Scientist: How does an antibody grip a small, acidic protein at a site where greasy helical side chains lie among carboxylates? The target is a bacterial acyl carrier protein: MTDEIKLELLADLFECEVEDLSAEMSVDEIENWDSMTKLSLIVLMDDECGKTLTSDGIKAFKTVRDIMDFMG

The starting antibody Fv is: VH: QVQLVQSGAEVKKPGASVKVSCKASGYEGGLYVIHWVRQAPGQGLEWMGWILFAVDFTNFAQIFQGRVTLTRDTSISTAYMDLNRLKSDDTAVYYCARDSAKQARPLLFILEVWGAGTTVTVSS VL: DIQMTQSPSSLSASVGDRVTITCQASQDISDYLNWYQQQPGKAPKLLIYDADNLFTGVPSRFSGSGSGTDFTFTISSLQPEDIGTYYCQQFYRSLTFGGGTKLEIK

A model of the two together, with the target as the first chain:
């Protein structure tokens, strides 16, 4: 999965434009970094990436790049 | 087809705690969320919280902050709702509910399968 | 918090009548709204999901419509078994039920 596709999936999930999302962004800069978004991320990782994301895994994410690296 | 089987009725005194169980049966794989919803006598439905069963990730309605705990035991496909410091107005039927694991996102918040409910009575 | 205002709180109708129930959201929730029926003494059951999709096995006399803030649930021809309380439920970023509409057969 390319970085372009990863950013497109994450932009849809974060309900923002892909142009407003970059790998260098802190997760704290994501406007809706709440429990609903974290749930959606766990589901996306399972469905699109074949990855099991845990609560500890989410807590470890500092940047969008960290999320993208977990996607594979 | 998924069935949710809840534990039996409880009678409690004010200040006590209650633990209600919700066992999923009828094999369905996948990632799913168990919701807890209560209904006081003659009142409407009140959402309490949810737990993502596979990874023990939870969210609660603000009014239950500090009083409700949601847990699960994946080995027996069972979710639990603990409510502490019970008051008389916690008297209600407590339901568990989930979506079908066969549904696409965002269908995790469509409560298509419901347990029969567990009556909790809090009286002195 | 997203508040759901459901109207009316109760109504009485005859078999064969068209019944209409509404829900209004305090903000735009797109089509993230479900409708449930709860018959006396029973758990709720899903009728309509995503505002206008009929759940499998639900009779076609039930329908839903709307998007944004204003939603409508309709029973085209009321049957005796439709007695109960009907709830809307939004799931945009949180979960909130409407107050319910108690439907009686006169």
């Amino acid at each position: 999965m390319t970085d372009e596709i990863k950013l497109e999936l994450l932009a849809d999930l974060f309900e923002c434009e892909v142009e407003d999302l970059s790998a260098e962004m802190s997760v704290d800069e994501i406007e809706n970094w709440d429990s609903m978004t974290k749930l959606s991320l766990i589901v996306l990782m399972d469905d699109e990436c074949g990855k099991t994301l845990t609560s500890d895994g989410i807590k470890a994410f500092k940047t969008v790049r960290d999320i993208m690296d977990f996607m594979g | 087809q998924v069935q949710l089987v809840q534990s039996g009725a409880e009678v409690k005194k004010p200040g006590a705690s209650v633990k209600v169980s919700c066992k999923a049966s009828g094999y369905e794989g996948g990632l799913y969320v168990i919701h807890w919803v209560r209904q006081a006598p003659g009142q409407g439905l009140e959402w309490m919280g949810w737990i993502l069963f596979a990874v023990d990730f939870t969210n609660f309605a603000q009014i239950f902050q500090g009083r409700v705990t949601l847990t699960r035991d994946t080995s027996i496909s069972t979710a639990y709702m603990d409510l502490n410091r019970l008051k008389s107005d916690d008297t209600a039927v407590y339901y568990c509910a989930r979506d079908s694991a066969k549904q696409a996102r965002p269908l995790l918040f469509i409560l298509e399968v419901w347990g029969a409910g567990t009556t909790v009575t809090v009286s002195s | 918090d997203i508040q759901m205002t459901q109207s009316p709180s109760s109504l009485s109708a005859s078999v064969g009548d068209r019944v209409t129930i509404t829900c209004q959201a305090s903000q735009d929730i797109s089509d993230y709204l479900n409708w449930y029926q709860q018959q006396p003494g029973k758990a709720p059951k899903l009728l309509i999901y995503d505002a206008d999709n009929l759940f499998t096995g639900v009779p076609s006399r039930f329908s839903g419509s709307g998007s944004g803030t204003d939603f409508t649930f309709t029973i085209s021809s009321l049957q005796p078994e439709d007695i109960g309380t009907y709830y809307c439920q939004q799931f945009y970023r949180s979960l909130t039920f409407g107050g319910g509409t108690k439907l009686e057969i006169k």

Colleague: It has to cover nonpolar surface without burying charges unpaired. Every structure and outcome here comes from a computational prediction, not a measurement. H: and L: mark the antibody's heavy and light chains, each numbered sequentially; unprefixed residues are the target's.

Scientist: Take H:Leu52Tyr, H:Gln103Ala and L:Tyr32His. H:Leu52, in CDR-H2, rests on Leu39 and Ile42; the others have no steady contact.

Colleague: Computed binding goes up, making this candidate the parent sequence. H:Tyr52 adds Val43 and a hydrogen bond to Asp46, while L:His32 hydrogen-bonds to Glu15. Tyrosine's ring and hydroxyl plausibly suit a greasy patch with an acidic edge, though no edit is isolated.

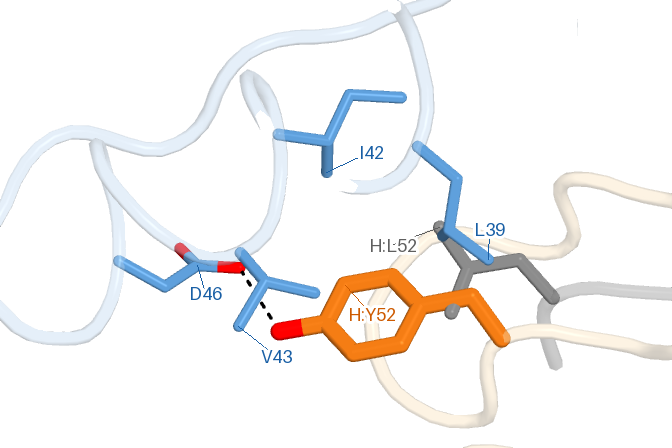
H:Leu52Tyr beside Leu39, Ile42, Val43 and Asp46, with the old side chain gray, the new orange and target residues blue. Throughout, dashed lines are the polar contacts of just the one model drawn; the text counts only contacts that most of the models share.

Scientist: What about H:Phe57Leu with L:Leu95Ile? H:Phe57 lies against Lys38, Leu39 and Ile42; L:Leu95 grazes Met36.

Colleague: The pair is predicted to weaken binding. L:Ile95 settles against Met36, but H:Leu57 keeps only Leu39, and H:Tyr52 loses its hydrogen bond. Leucine probably covers too little of the helix.

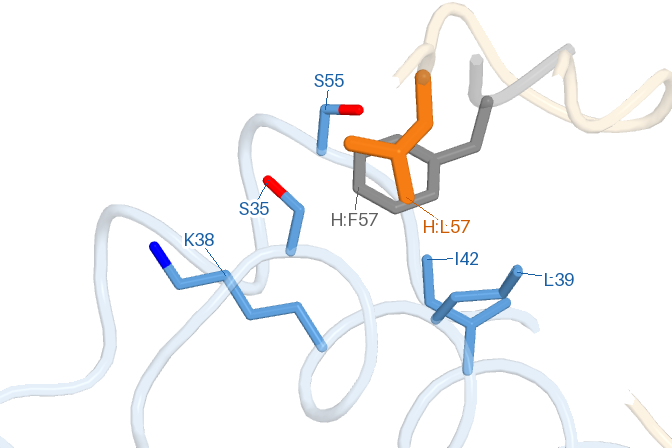
H:Phe57Leu with Ser35, Lys38, Leu39, Ile42 and Ser55.

Scientist: And H:Lys102Gly, L:His32Tyr and L:Ser94Gly? H:Lys102 has no stable partner, L:His32 bonds to Glu15, and L:Ser94 brushes Met36.

Colleague: Computed binding goes down sharply. The contacts don't explain it, since L:Tyr32 still bonds to Glu15 and H:Arg105 gains a salt bridge there. The glycines might loosen the loops.

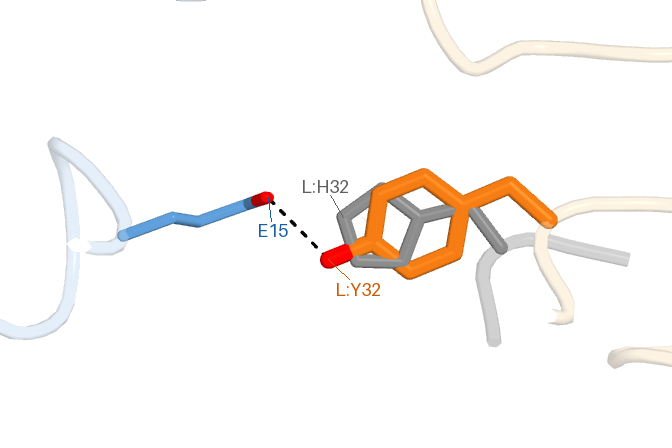
L:His32Tyr next to Glu15.

Scientist: Consider H:Pro106Trp, H:Phe109Ala and L:Arg93Ser. In CDR-H3, H:Pro106 touches Val43 and H:Phe109 covers Met36 and Leu39. L:Arg93 engages Glu31, Asn32 and Asp34.

Colleague: That is computed to be strongly unfavorable. H:Trp106 and H:Ala109 only skim the target, and L:Ser93 lets go. Losing nonpolar packing along with the Asp34 salt bridge is the likely cost.

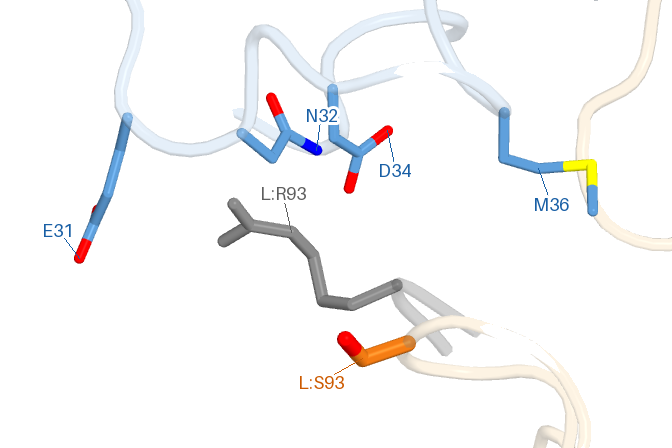
L:Arg93Ser near Glu31, Asn32, Asp34 and Met36.

Scientist: How do H:Val33Ala, H:Tyr52Glu and H:Phe109Tyr fare? All the old residues touch Leu39; H:Tyr52 also reaches Ile42, Val43 and Asp46, and H:Phe109 reaches Met36.

Colleague: Computed binding goes down steeply, despite hydrogen bonds from H:Tyr109 to Met36 and Ser40. H:Ala33 hardly reaches Leu39, and H:Glu52 retains only that residue. A carboxylate near Asp46 is probably repelled, too.

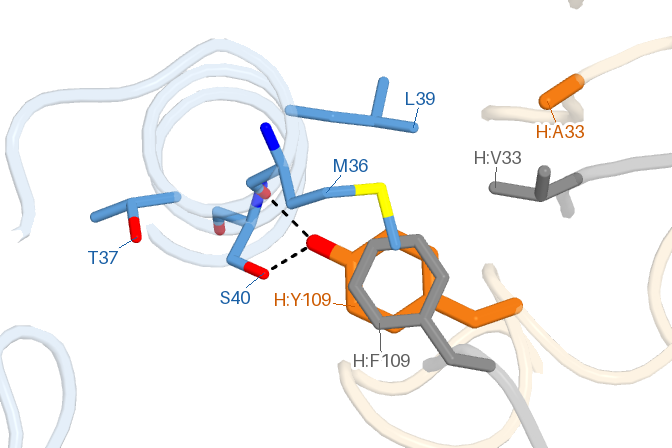
H:Phe109Tyr and H:Val33Ala with Met36, Thr37, Leu39 and Ser40.

Scientist: Suppose we combine H:Trp50Ser, H:Val55Phe and H:Lys102Arg. H:Trp50 sits on Ser35 and Leu39, H:Val55 meets Thr54, and H:Lys102 holds nothing consistently.

Colleague: This candidate is predicted to weaken binding greatly. No reliable placement emerges, so new contacts can't be read. Removing the large indole beside Leu39 is one possible cause.

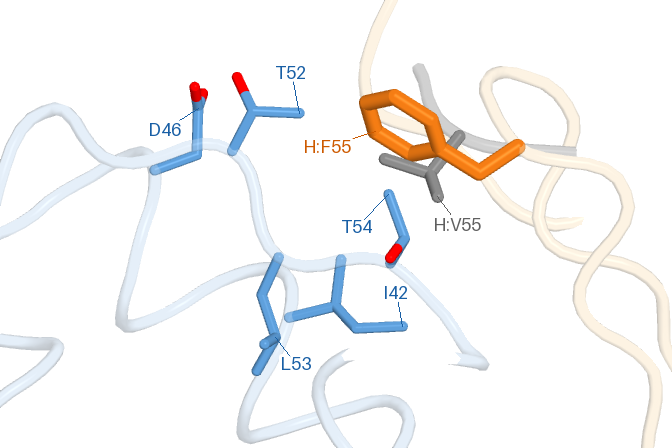
H:Val55Phe with Ile42, Asp46, Thr52, Leu53 and Thr54.

Scientist: What of H:Leu31Lys and H:Asp99Ser? H:Leu31, in CDR-H1, leans on Asp46; H:Asp99 makes no lasting contact.

Colleague: They are predicted to strengthen binding, and both enter the parent sequence. H:Lys31 forms a salt bridge with Asp46, although H:Tyr52 loses its bond there. H:Ser99 stays unengaged, but shedding a negative charge may also suit this acidic target.

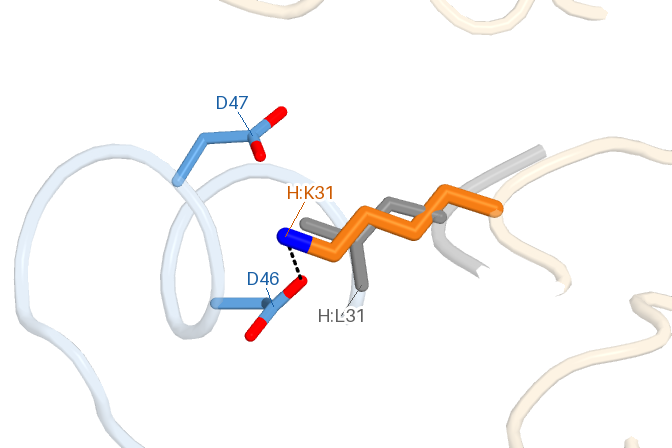
H:Leu31Lys beside Asp46 and Asp47.

Scientist: Now pair H:Phe57Leu with H:Arg105Tyr. The phenylalanine spans Lys38, Leu39 and Ile42, while the arginine just brushes Asp12.

Colleague: Computed binding goes down a long way. H:Tyr105 finds Glu15 and Ser40, but H:Leu57 again holds only Leu39, and H:Tyr52 slips off Ile42 and Val43. Thinner packing and the lost positive charge could both contribute.

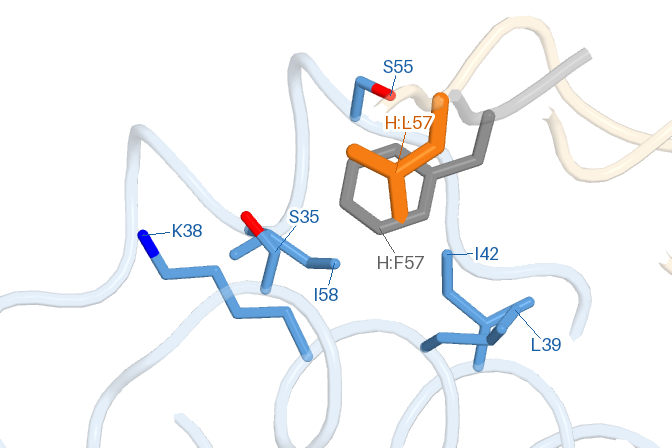
H:Phe57Leu amid Ser35, Lys38, Leu39, Ile42, Ser55 and Ile58.

Scientist: What happens with H:Ala54Lys, H:Thr58Lys and L:Ser30Arg? None of the old residues touches the target steadily.

Colleague: The set is computed to be favorable and joins the parent sequence. H:Lys54 forms a salt bridge with Asp46, and L:Arg30 with Glu15, also bonding to its backbone. H:Lys58 has no partner, and H:Phe57 gains Ile58. Long, positive side chains apparently reach acids that the short ones missed.

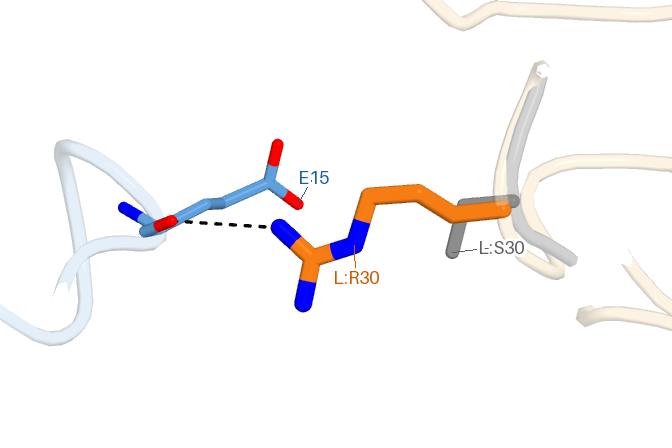
L:Ser30Arg next to Glu15.

Scientist: Take H:Phe57Tyr, H:Arg105Met and H:Phe109Ser. H:Phe57 now lies among Ser35, Lys38, Leu39, Ile42, Ser55 and Ile58. H:Arg105 hydrogen-bonds to Thr37, and H:Phe109 covers Met36 and Leu39.

Colleague: Here computed binding goes down. H:Tyr57 keeps everything except Ser35, H:Met105 trades Thr37 for Leu13, and H:Ser109 scarcely reaches Met36. I suspect the uncovered nonpolar surface, though the edits can't be separated.

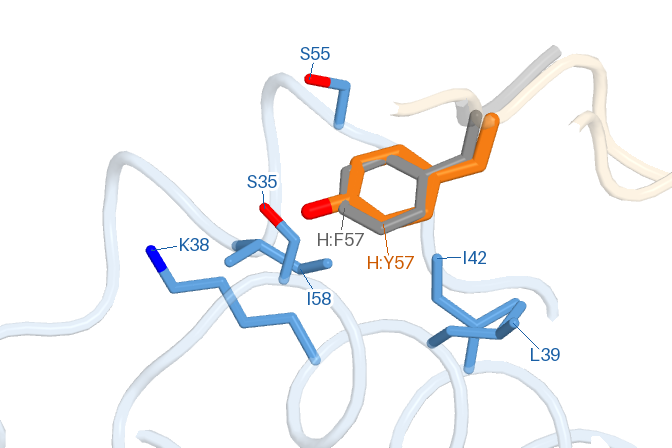
H:Phe57Tyr among Ser35, Lys38, Leu39, Ile42, Ser55 and Ile58.

Scientist: And H:Phe109Pro with L:Ser94Gln? The ring contacts Met36 and Leu39; the serine grazes Met36.

Colleague: That candidate is computed to be unfavorable. H:Pro109 keeps only Met36, L:Gln94 has no stable contact, and neighboring H:Leu108 loses Ser40 and Val43. Proline may reshape CDR-H3 as well as covering less.

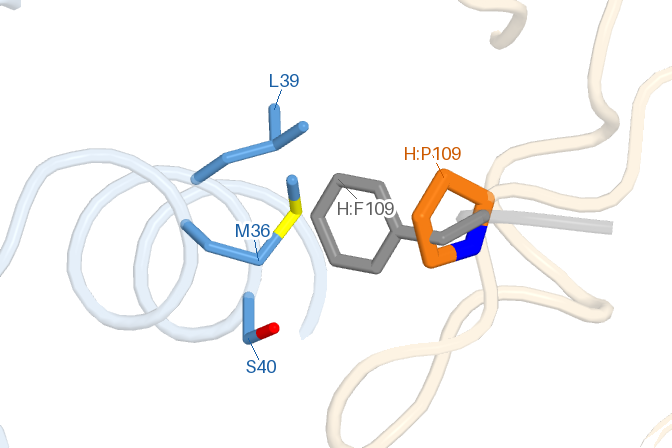
H:Phe109Pro with Met36, Leu39 and Ser40.

Scientist: How about H:Trp50Ile, H:Lys54Asn and H:Ala103Arg? H:Trp50 contacts Ser35 and Leu39, H:Lys54 pairs with Asp46, and H:Ala103's backbone bonds to Asp47.

Colleague: They are predicted to weaken binding substantially. H:Arg103 gains Leu9 and a salt bridge to Glu48, but H:Ile50 loses Ser35 and H:Asn54 hardly meets Asp46. The new ion pair seemingly cannot repay those losses.

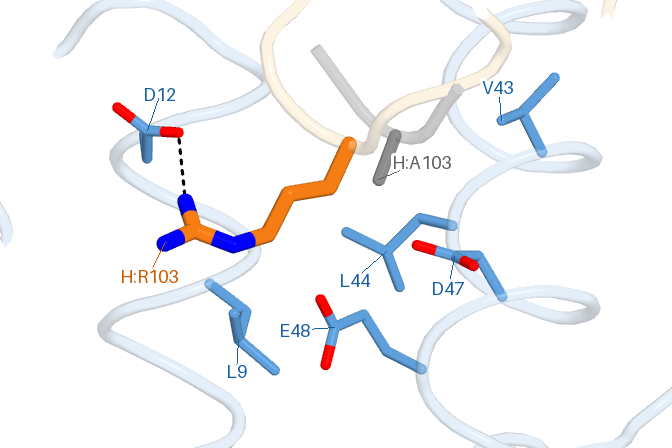
H:Ala103Arg near Leu9, Asp12, Val43, Leu44, Asp47 and Glu48.

Scientist: Consider H:Phe57Leu with L:Arg93Val and L:Leu95Asn. H:Phe57 fills its patch around Leu39, L:Arg93 holds Asn32 and Glu31's backbone, and L:Leu95 rests on Met36.

Colleague: Computed binding goes down markedly. H:Leu57 retains only Leu39 and Ile42, L:Val93 just skims Met36, and L:Asn95 disengages. CDR-H2 and CDR-L3 probably both lose grip.

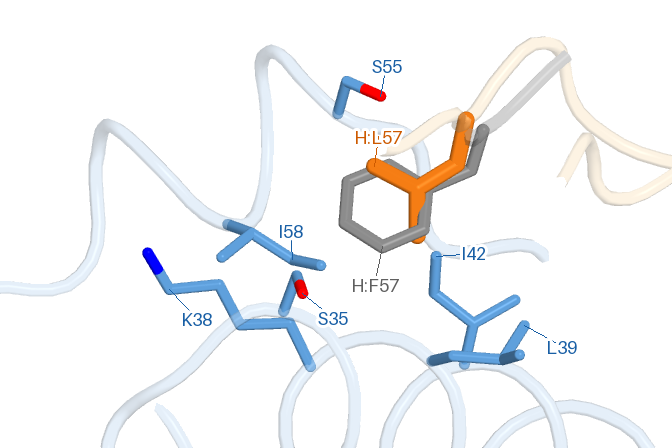
H:Phe57Leu against Ser35, Lys38, Leu39, Ile42, Ser55 and Ile58.

Scientist: What about H:Lys31Gly, H:Phe57Trp and H:Asn59Val? H:Lys31 bridges Asp46 and Asp47, H:Phe57 occupies the same patch, and H:Asn59 touches Ser35.

Colleague: The combination is computed to be highly unfavorable. H:Gly31 gives up the salt bridges, a likely cost. H:Trp57 keeps the ring's contacts apart from Ser35, which H:Val59 also hardly reaches.

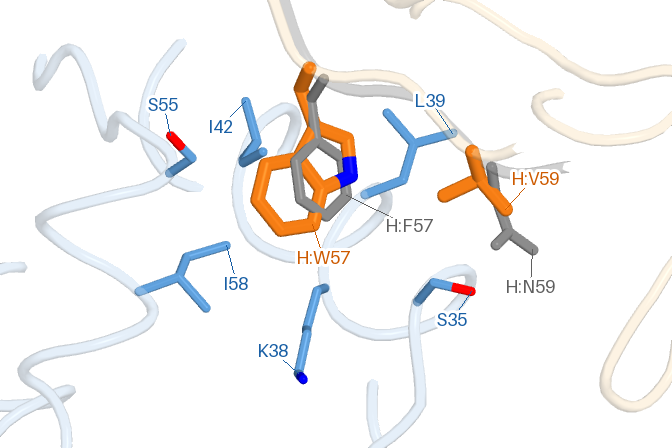
H:Phe57Trp and H:Asn59Val with Ser35, Lys38, Leu39, Ile42, Ser55 and Ile58.

Scientist: Suppose H:Phe57Trp comes with H:Val55Tyr and H:Arg105Tyr. H:Phe57 has its usual partners, H:Val55 touches Ile42, and H:Arg105 bonds to Thr37.

Colleague: Computed binding goes down heavily. H:Tyr55 hydrogen-bonds to Asp46 and H:Tyr105 to Glu15, yet H:Trp57 misses Ser35, H:Tyr52 loses Ile42, and H:Ala103 loses Asp47. The bulkier rings may displace their neighbors.

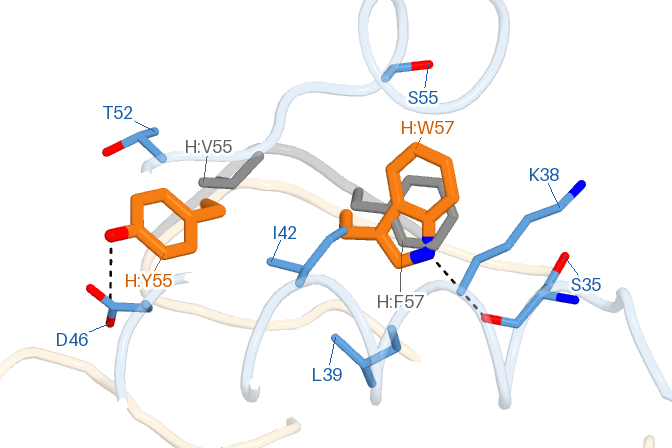
H:Phe57Trp and H:Val55Tyr with Ser35, Lys38, Leu39, Ile42, Asp46, Thr52 and Ser55.

Scientist: And H:Val55Ser, H:Phe57Leu and H:Arg105Glu, at those same positions facing Ile42, the Leu39 patch and Thr37?

Colleague: They are predicted to weaken binding severely. H:Ser55 leaves Ile42; H:Leu57 drops Ser35, Ser55 and Ile58; and H:Glu105 merely brushes Leu13. Reduced packing and a charge reversal near target acids are both plausible causes.

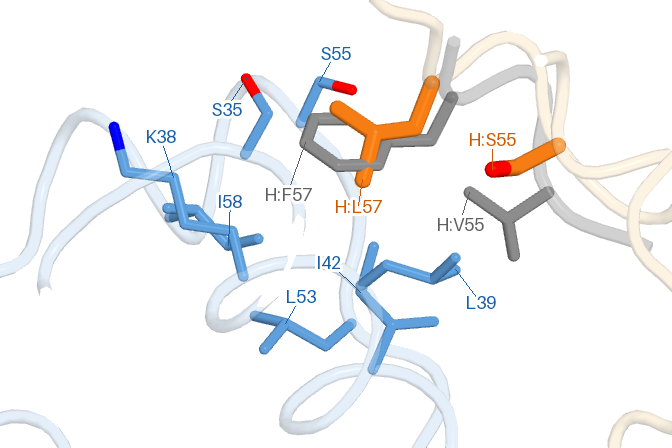
H:Phe57Leu and H:Val55Ser with Ser35, Lys38, Leu39, Ile42, Leu53, Ser55 and Ile58.

Scientist: How do H:Tyr52Asn, H:Phe57Trp and H:Arg105Tyr fare? H:Tyr52 covers Leu39, Ile42 and Val43, H:Phe57 lies alongside on Leu39 and Ile42, and H:Arg105 holds Thr37.

Colleague: This candidate is computed to be very unfavorable. H:Trp57 bonds to Ser35's backbone and H:Tyr105 to Glu15, but H:Asn52 keeps only Leu39. Added hydrogen bonds appear to be poor substitutes for nonpolar coverage.

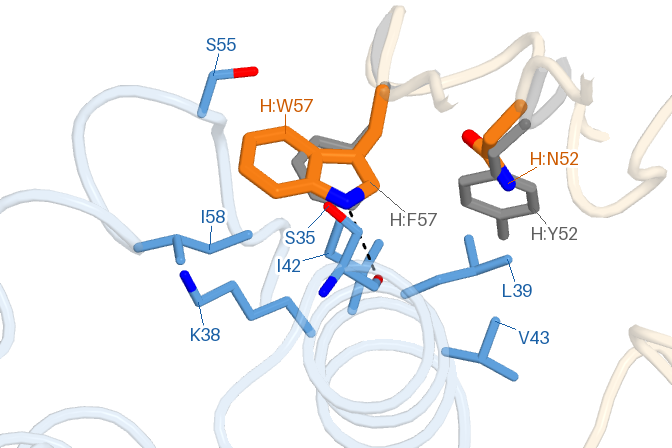
H:Phe57Trp and H:Tyr52Asn with Ser35, Lys38, Leu39, Ile42, Val43, Ser55 and Ile58.

Scientist: What of H:Lys102Gly with H:Leu107His? H:Lys102 grazes Val43 and Asp47; H:Leu107 has no steady partner.

Colleague: Computed binding is essentially unchanged, and the parent sequence stays. Both positions remain peripheral, which probably explains the tolerance, although H:Ala103 loses its Asp47 bond. That suggests H:Lys102Gly alone wasn't behind the earlier drop.

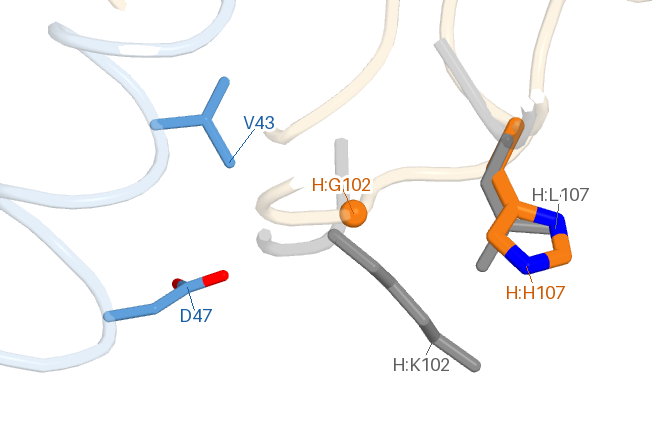
H:Lys102Gly and H:Leu107His with Val43 and Asp47.

Scientist: Which design comes out best overall?

Colleague: The parent sequence, carrying H:Leu31Lys, H:Leu52Tyr, H:Ala54Lys, H:Thr58Lys, H:Asp99Ser, H:Gln103Ala, L:Ser30Arg and L:Tyr32His. Its modelled interface is confident, and its predicted binding is far above the start's. It reads: VH: QVQLVQSGAEVKKPGASVKVSCKASGYEGGKYVIHWVRQAPGQGLEWMGWIYFKVDFKNFAQIFQGRVTLTRDTSISTAYMDLNRLKSDDTAVYYCARSSAKAARPLLFILEVWGAGTTVTVSS VL: DIQMTQSPSSLSASVGDRVTITCQASQDIRDHLNWYQQQPGKAPKLLIYDADNLFTGVPSRFSGSGSGTDFTFTISSLQPEDIGTYYCQQFYRSLTFGGGTKLEIK

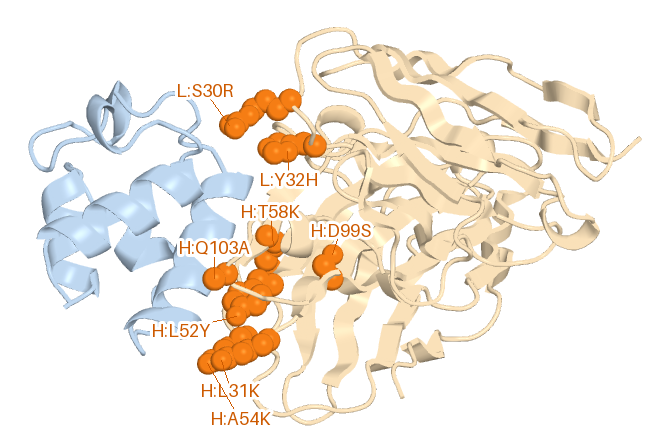
The whole final complex, with the target pale blue, the binder pale orange and side chains differing from the start as orange spheres.

Scientist: So what does this target want from a binder?

Colleague: The predictions favor an aromatic center with a positive rim. H:Trp50, H:Tyr52, H:Phe57 and H:Phe109, helped by H:Val55, H:Leu108 and L:Leu95, cover Met36, Leu39, Ile42 and Val43. Around them, H:Lys31 and H:Lys54 pair with Asp46, while L:Arg30 and L:His32 meet Glu15. H:Arg105 and L:Arg93 supply hydrogen bonds to Thr37 and Glu31.

The predictions disfavor shrinking the central rings, swapping H:Phe57 even for another aromatic, introducing acids, and trading established packing for new polar contacts. Because the edits came in groups, that overall pattern is firmer than the verdict on any single residue.